The starting design is a helical minibinder of 94 residues, set against bacterioferritin comigratory protein. Every structure and binding change described here is computed, and none has been measured.

Target sequence: MPLKVGDKAPDFELLNEELKPVRLSNVLKEGRPVILLFFPGAFTSVCTKELCTFRDKMALLNKANAAVIGVSVDSPFALKAFKDANRLNFPLLSDFNRTVIGMYDVVQANLLGLPLYHLAKRAVYIIDSTGTIRYVWYSDNPLDEPPYDEVIKEAEKIAQK

Starting binder sequence: ESEVSRAAERAHDRLQDMFEDPDATAEDIIRVLRRAIRRLRRLRRRSDDPQDRELAESFLSTFEFQLEFVEAFASRGRGGDPRDLRALKALIAI

Predicted structure:
């Protein structure tokens, strides 16, 4: 069952691309809403476009004071390479054990009929500083892109409150 | 929208077409990637806008990585299991 607007965001802790633990609740205590991006995998075409688009739009969002966190099932090493190659300006967290994608109900099972290919669906959650989910987008088609302008507008509205 | 972003979008659309086409080969994917890389390298070289140069470098990193992987796959002779090629097409496109 997908999480819904109004639900409490499940807390979690994952290693980022520098092998440092990052806990969602600690990020939220900084007082900014979090745009939580789940994506299928590093070094894939739509994922590259998606994360670079958020990188560029986050540069424009400096005044809106929102944080972005990306999550995939890649190892921290793959995520480090991906972040550096694309000069991303937000952390990437490794859900290698697939625990968090289960908690957020964003598991893409049997990718394209390939059993054992369990990755994250492409999904966006916006979580306010109280830990409440304020926005959800997801797709069962890994080729679909999130509605970037809609996500950014929603994050700005939440940040200004 | 920048010319870099348009070039990357065209490459993405072609890679998606390769995924949807059961007859597309590893060599077809290589051709698409090489064309995208050449175009993006040219745009990066000619651009006066630092953000366009950075965006081109980002797409080049992904496409150059994918090209190395597809070339290694193709060098295994007759291409191996057709399911492996289908997986490769999907993982490149997503």
């Amino acid at each position: 069952m997908p999480l819904k607007v109004g639900d409490k965001a499940p807390d979690f802790e994952l290693l980022n691309e520098e092998l440092k633990p990052v806990r969602l609740s600690n990020v939220l205590k900084e007082g900014r809403p979090v745009i939580l991006l789940f994506f299928p995998g590093a070094f894939t075409s739509v994922c590259t476009k998606e994360l670079c688009t958020f990188r560029d739009k986050m540069a424009l969002l400096n005044k809106a004071n929102a944080a972005v966190i990306g999550v995939s099932v890649d190892s921290p090493f793959a995520l480090k390479a991906f972040k550096d190659a694309n000069r991303l300006n937000f952390p990437l967290l490794s859900d290698f054990n697939r625990t968090v994608i289960g908690m957020y109900d964003v598991v893409q099972a049997n990718l394209l009929g390939l059993p054992l290919y369990h990755l994250a669906k492409r999904a966006v959650y916006i979580i306010d500083s109280t830990g409440t989910i304020r926005y959800v987008w997801y797709s069962d088609n890994p080729l679909d892109e999130p509605p970037y302008d809609e996500v950014i507008k929603e994050a700005e509205k939440i940040a200004q409150k | 929208e920048s010319e870099v972003s348009r070039a990357a979008e065209r490459a993405h659309d072609r890679l998606q077409d390769m995924f949807e086409d059961p007859d597309a080969t590893a060599e077809d994917i290589i051709r698409v990637l090489r064309r995208a890389i050449r175009r993006l390298r040219r745009l990066r070289r000619r651009s006066d806008d630092p953000q366009d140069r950075e965006l081109a470098e980002s797409f080049l990193s992904t496409f150059e990585f994918q090209l190395e992987f597809v070339e290694a796959f193709a060098s295994r002779g007759r291409g191996g299991d057709p399911r492996d090629l289908r997986a490769l097409k999907a993982l490149i496109a997503i």

The binder's last residue, I94, rests against target P40, T44 and P142, while its backbone hydrogen-bonds to target T44, V46, C47 and R122. Nearby, helix 4 meets target L112, L114 and Y117. On helix 3, binder S58 hydrogen-bonds to target R55 and the N86 backbone, and binder F59, T62 and F65 cover target F43, T48 and K49. Helix 1 reaches target V46, K49, L112 and L143. Each step mutates the best binder so far, called the incumbent.

Step 1. Should S to T at position 58, with A to L at position 93, be avoided?

Prediction: Yes, modelled binding drops sharply. Binder S58 originally hydrogen-bonds to target R55 and N86, and binder A93 pairs its backbone with target V46. The variant cannot be placed reliably, so its contacts are unknown and neither mutation can be singled out.

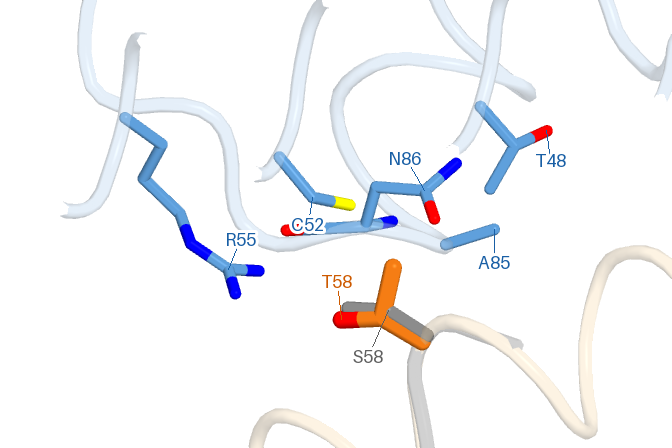
S to T at position 58, overlaid on the earlier pose, with the old side chain gray, the new one orange and target residues including R55 and N86 blue. In every panel, a dashed line is a polar contact in that particular model; the text goes by what most predictions agree on, which may be fewer bonds.

Step 2. Can I order L to M at position 55, S to R at position 58 and I to L at position 94 without worrying about losing binding?

Prediction: No, binding likely falls steeply. In the incumbent, L55 only grazes the target, while S58 and I94 are closely engaged. No dependable arrangement emerges for the variant. Arginine at 58 might crowd and repel target R55, though this step cannot isolate that effect.

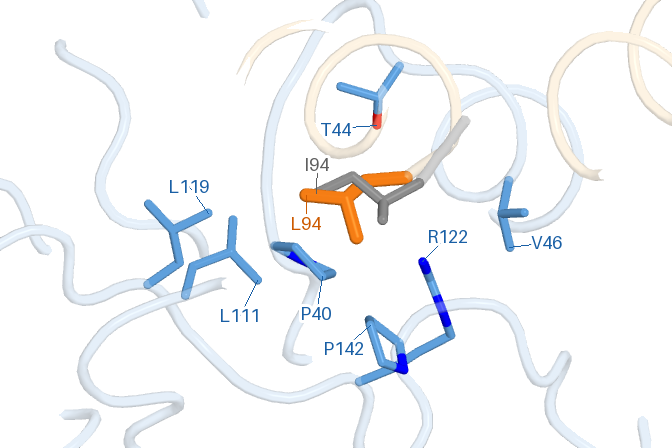
I to L at position 94, near target P40, T44, R122 and P142.

Step 3. Were the binder to carry F to L at position 59, S to F at position 61 and A to W at position 93, how would it fare?

Prediction: Likely far worse than the incumbent. The mutations shrink the side chain covering target T48 and K49 and add bulky rings near target A85 and V46. Lost packing or crowding could be responsible, but the variant's placement is too uncertain to tell.

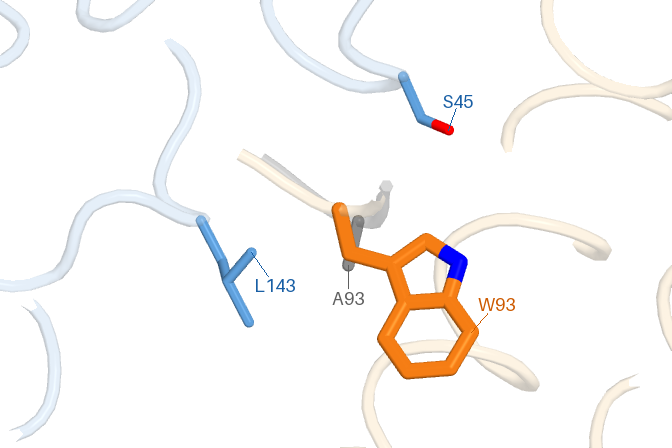
A to W at position 93, near target S45 and L143.

Step 4. Could you assess whether S to I at position 58 makes a better or a worse binder?

Prediction: A much worse binder, with no trustworthy modelled pose. Isoleucine is larger than serine, branched, and has no hydroxyl to offer target R55 and N86. This lone mutation suggests that the site needs a small polar residue, which also fits the results with the larger threonine and arginine.

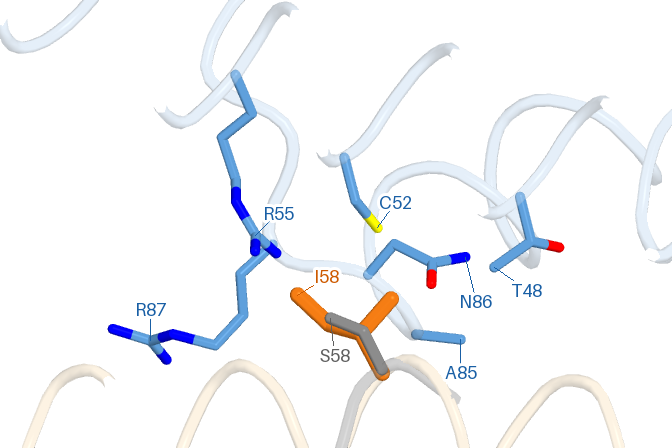
S to I at position 58, overlaid on the earlier pose beside target R55, A85 and N86.

Step 5. Which better describes the variant with I to L at position 94: stronger than the incumbent, or weaker?

Prediction: Neither; it is expected to bind about equally. Leucine, an isomer of isoleucine, keeps the packing against target P40, T44 and P142 and the same backbone hydrogen bonds. The starting design remains the incumbent.

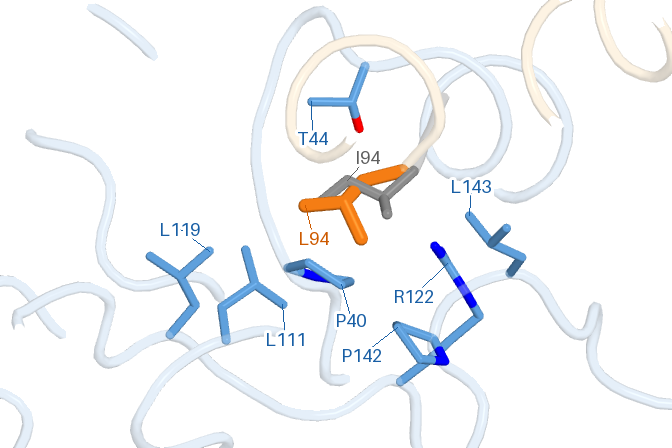
I to L at position 94, among target P40, T44, L111 and P142.

Step 6. Should the combination of F to V at position 65, G to D at position 80 and I to L at position 94 be avoided?

Prediction: No, it improves computed binding, and all three mutations are carried forward. Binder V65 still touches target F43, and position 80 makes no lasting contact before or after. Binder L94 now also reaches target L111, and binder T62 gains target T44. The fit may be snugger, but leucine alone is neutral in step 5, so the source of the gain is unresolved.

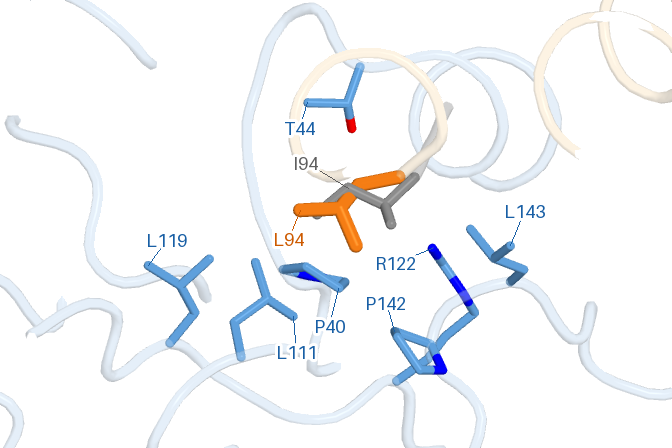
I to L at position 94, with target T44, L111, L119 and P142.

Step 7. Can I order E to Y at position 9, Q to I at position 16 and R to W at position 86 without risking binding?

Prediction: No, binding is expected to drop. Binder Y9 leans more fully on target K49, and position 16 shifts from target L143 to S45 and V46. Binder W86 lies against target L112 and L114 but lacks arginine's hydrogen bond to the L112 backbone. Binder F59 and T62 also lose packing, so the new contacts may come at the expense of helix 3.

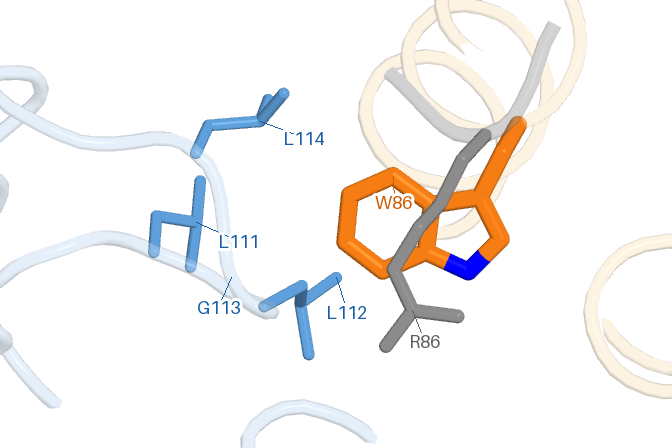
R to W at position 86, beside target L112, G113 and L114.

Step 8. Were the binder to carry A to L at position 93, how would it compare with the incumbent?

Prediction: Likely better, and the mutation is kept. In the incumbent, A93 only brushes target S45, V46 and L143. Leucine reaches the hydrophobic side chain of target L143, and its backbone hydrogen-bonds to target V46. This casts suspicion on the threonine in step 1, although the surrounding design differs.

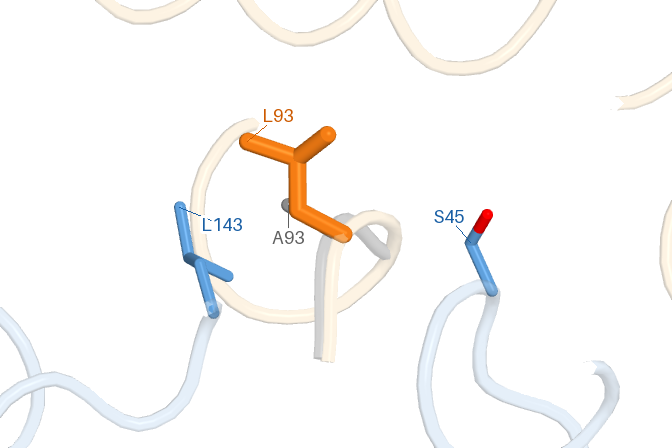
A to L at position 93, beside target S45 and L143.

Step 9. Could you assess whether Q to F at position 16, with F to V at position 59, makes a better or a worse binder?

Prediction: A far worse one in the model. Position 16 still touches target L143, but valine at 59 loses the phenylalanine's hold on target T48 and K49, probably because it is too short. Binder H12 also loses its hydrogen bond to target S45, and new salt bridges elsewhere do not compensate.

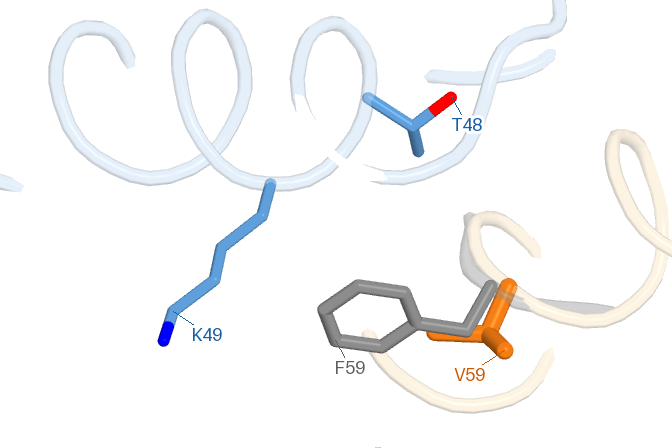
F to V at position 59, facing target T48 and K49.

Step 10. Is the variant with L to F at position 94 better described as stronger or weaker than the incumbent?

Prediction: Much weaker, with no reliable computed placement. Binder L94 nestles among target P40, T44, L111 and P142. A rigid aromatic ring may not fit there without disrupting the adjoining backbone hydrogen bonds.

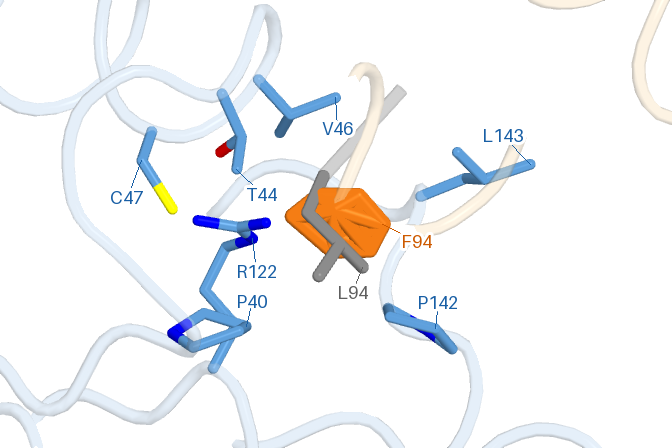
L to F at position 94, among target P40, T44, C47 and P142.

Step 11. Should I to H at position 92 be avoided?

Prediction: Yes, modelled binding falls greatly and the pose becomes uncertain. Binder I92 bonds to target S45 through its backbone, which histidine could also do, so the contacts do not explain the loss. Isoleucine may help hold the binder's own end in shape.

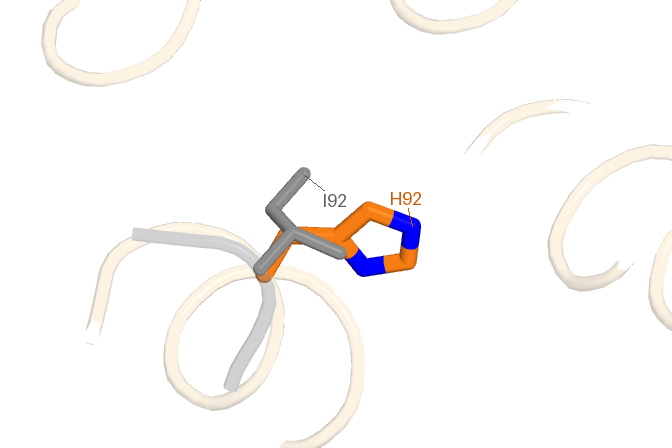
I to H at position 92, with no target residue near enough to draw.

Step 12. Can I order F to M at position 59, with L to K at position 91, without fear of losing binding?

Prediction: No, a large drop is expected. Methionine retains target T48 and K49 and adds S45. Lysine gives up leucine's packing against target Y117 and merely skims T44, while binder A87 loses target L114. A charge on this hydrophobic patch is a plausible cause, though methionine may contribute.

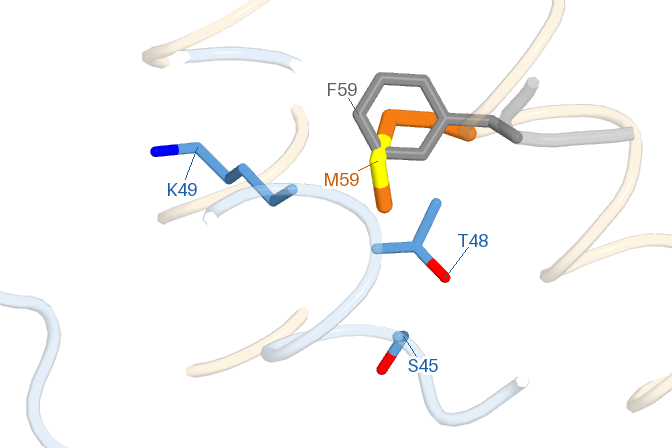
F to M at position 59, near target S45, T48 and K49.

Step 13. Were the binder to carry I to Y at position 92 and L to M at position 94, how would it fare?

Prediction: Likely far worse than the incumbent, and its placement is unresolved. Both original residues supply backbone hydrogen bonds to the target stretch from T44 to C47. A bulky tyrosine or a more flexible methionine might unsettle that geometry.

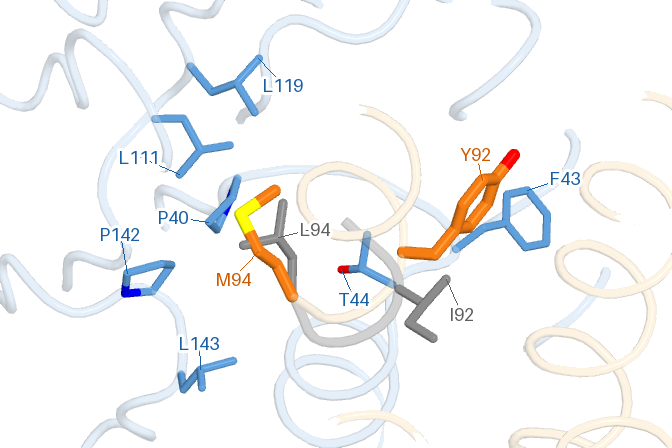
L to M at position 94 and I to Y at position 92, with target P40, F43, T44 and P142.

Step 14. Could you assess whether E to D at position 54, with L to W at position 55, makes a better or a worse binder?

Prediction: A much better binder in the model, and it becomes the incumbent. Binder D54 keeps the salt bridge to target R87 while shedding some packing. Where leucine made only glancing contact, binder W55 spreads across target K49, C52, T53 and D56 and hydrogen-bonds to D56. Its broad ring and polar NH plausibly drive the gain, although neither mutation is tested alone.

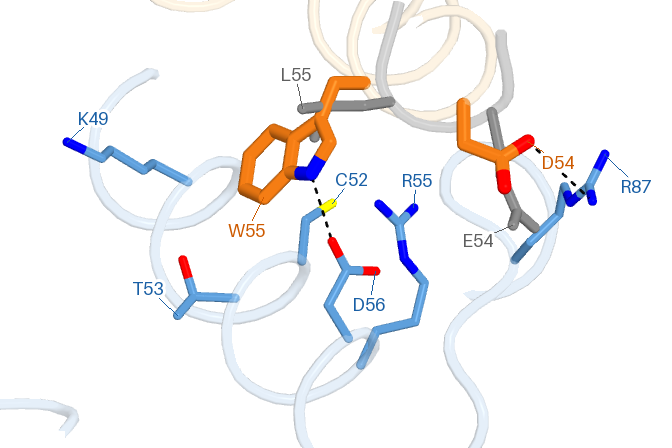
L to W at position 55 and E to D at position 54, with target K49, C52, T53, D56 and R87.

Step 15. Which better describes the variant with A to L at position 90, I to V at position 92 and L to A at position 93: stronger or weaker?

Prediction: Far weaker than the incumbent, as computed. Binder L90 adds target L111 to its contact with L112, and positions 92 and 93 keep their partners. However, binder F19, L91 and L94 lose target L112, Y117 and L111, respectively. The larger residue at 90 may displace its neighbours, or the smaller ones may loosen the helix end.

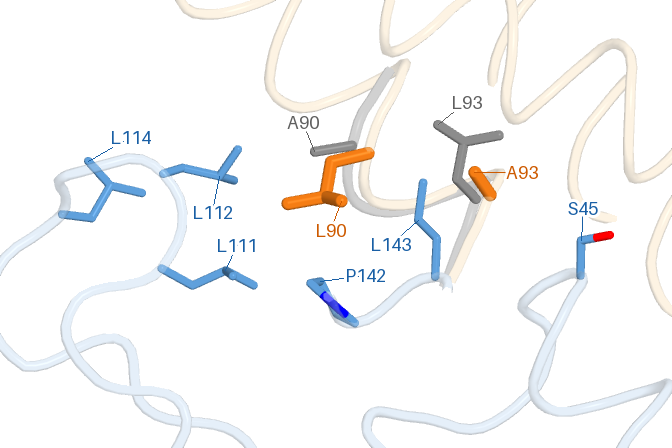
L to A at position 93 and A to L at position 90, with target L111, L112 and L143.

The best design overall comes from step 14 and is predicted to bind far better than the start. It carries D54, W55, V65, D80, L93 and L94.

Final binder sequence: ESEVSRAAERAHDRLQDMFEDPDATAEDIIRVLRRAIRRLRRLRRRSDDPQDRDWAESFLSTFEVQLEFVEAFASRGRGDDPRDLRALKALILL

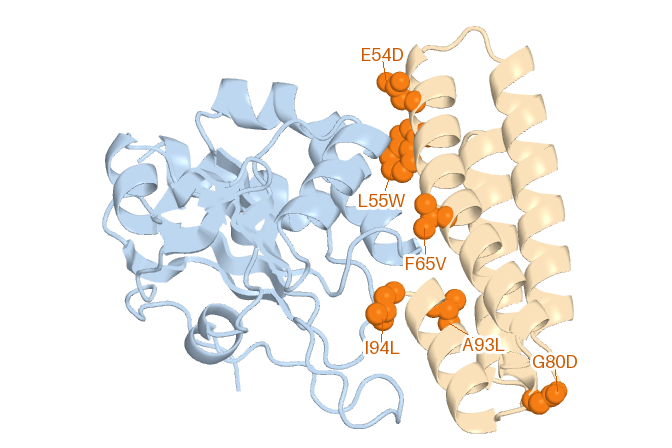
The final complex, with the target pale blue, the binder pale orange and side chains that differ from the start as orange spheres.

Against this target, the predictions favor a binder whose last three residues hydrogen-bond through their backbone to target T44 through C47 and R122. The preferred side chains there are aliphatic: isoleucine at 92, leucine at 93, and leucine or isoleucine at 94. Along helix 3, they favor a small serine at 58 and, on evidence from combined mutations, an acidic residue at 54, tryptophan at 55 and phenylalanine at 59. Alanine at 90 and leucine at 91 appear to suit the hydrophobic target loop bearing L112 and Y117. The predictions argue against larger residues at 58 and aromatic rings at 92 or 94, and more tentatively against shortening 59, enlarging 90 or placing a charge at 91.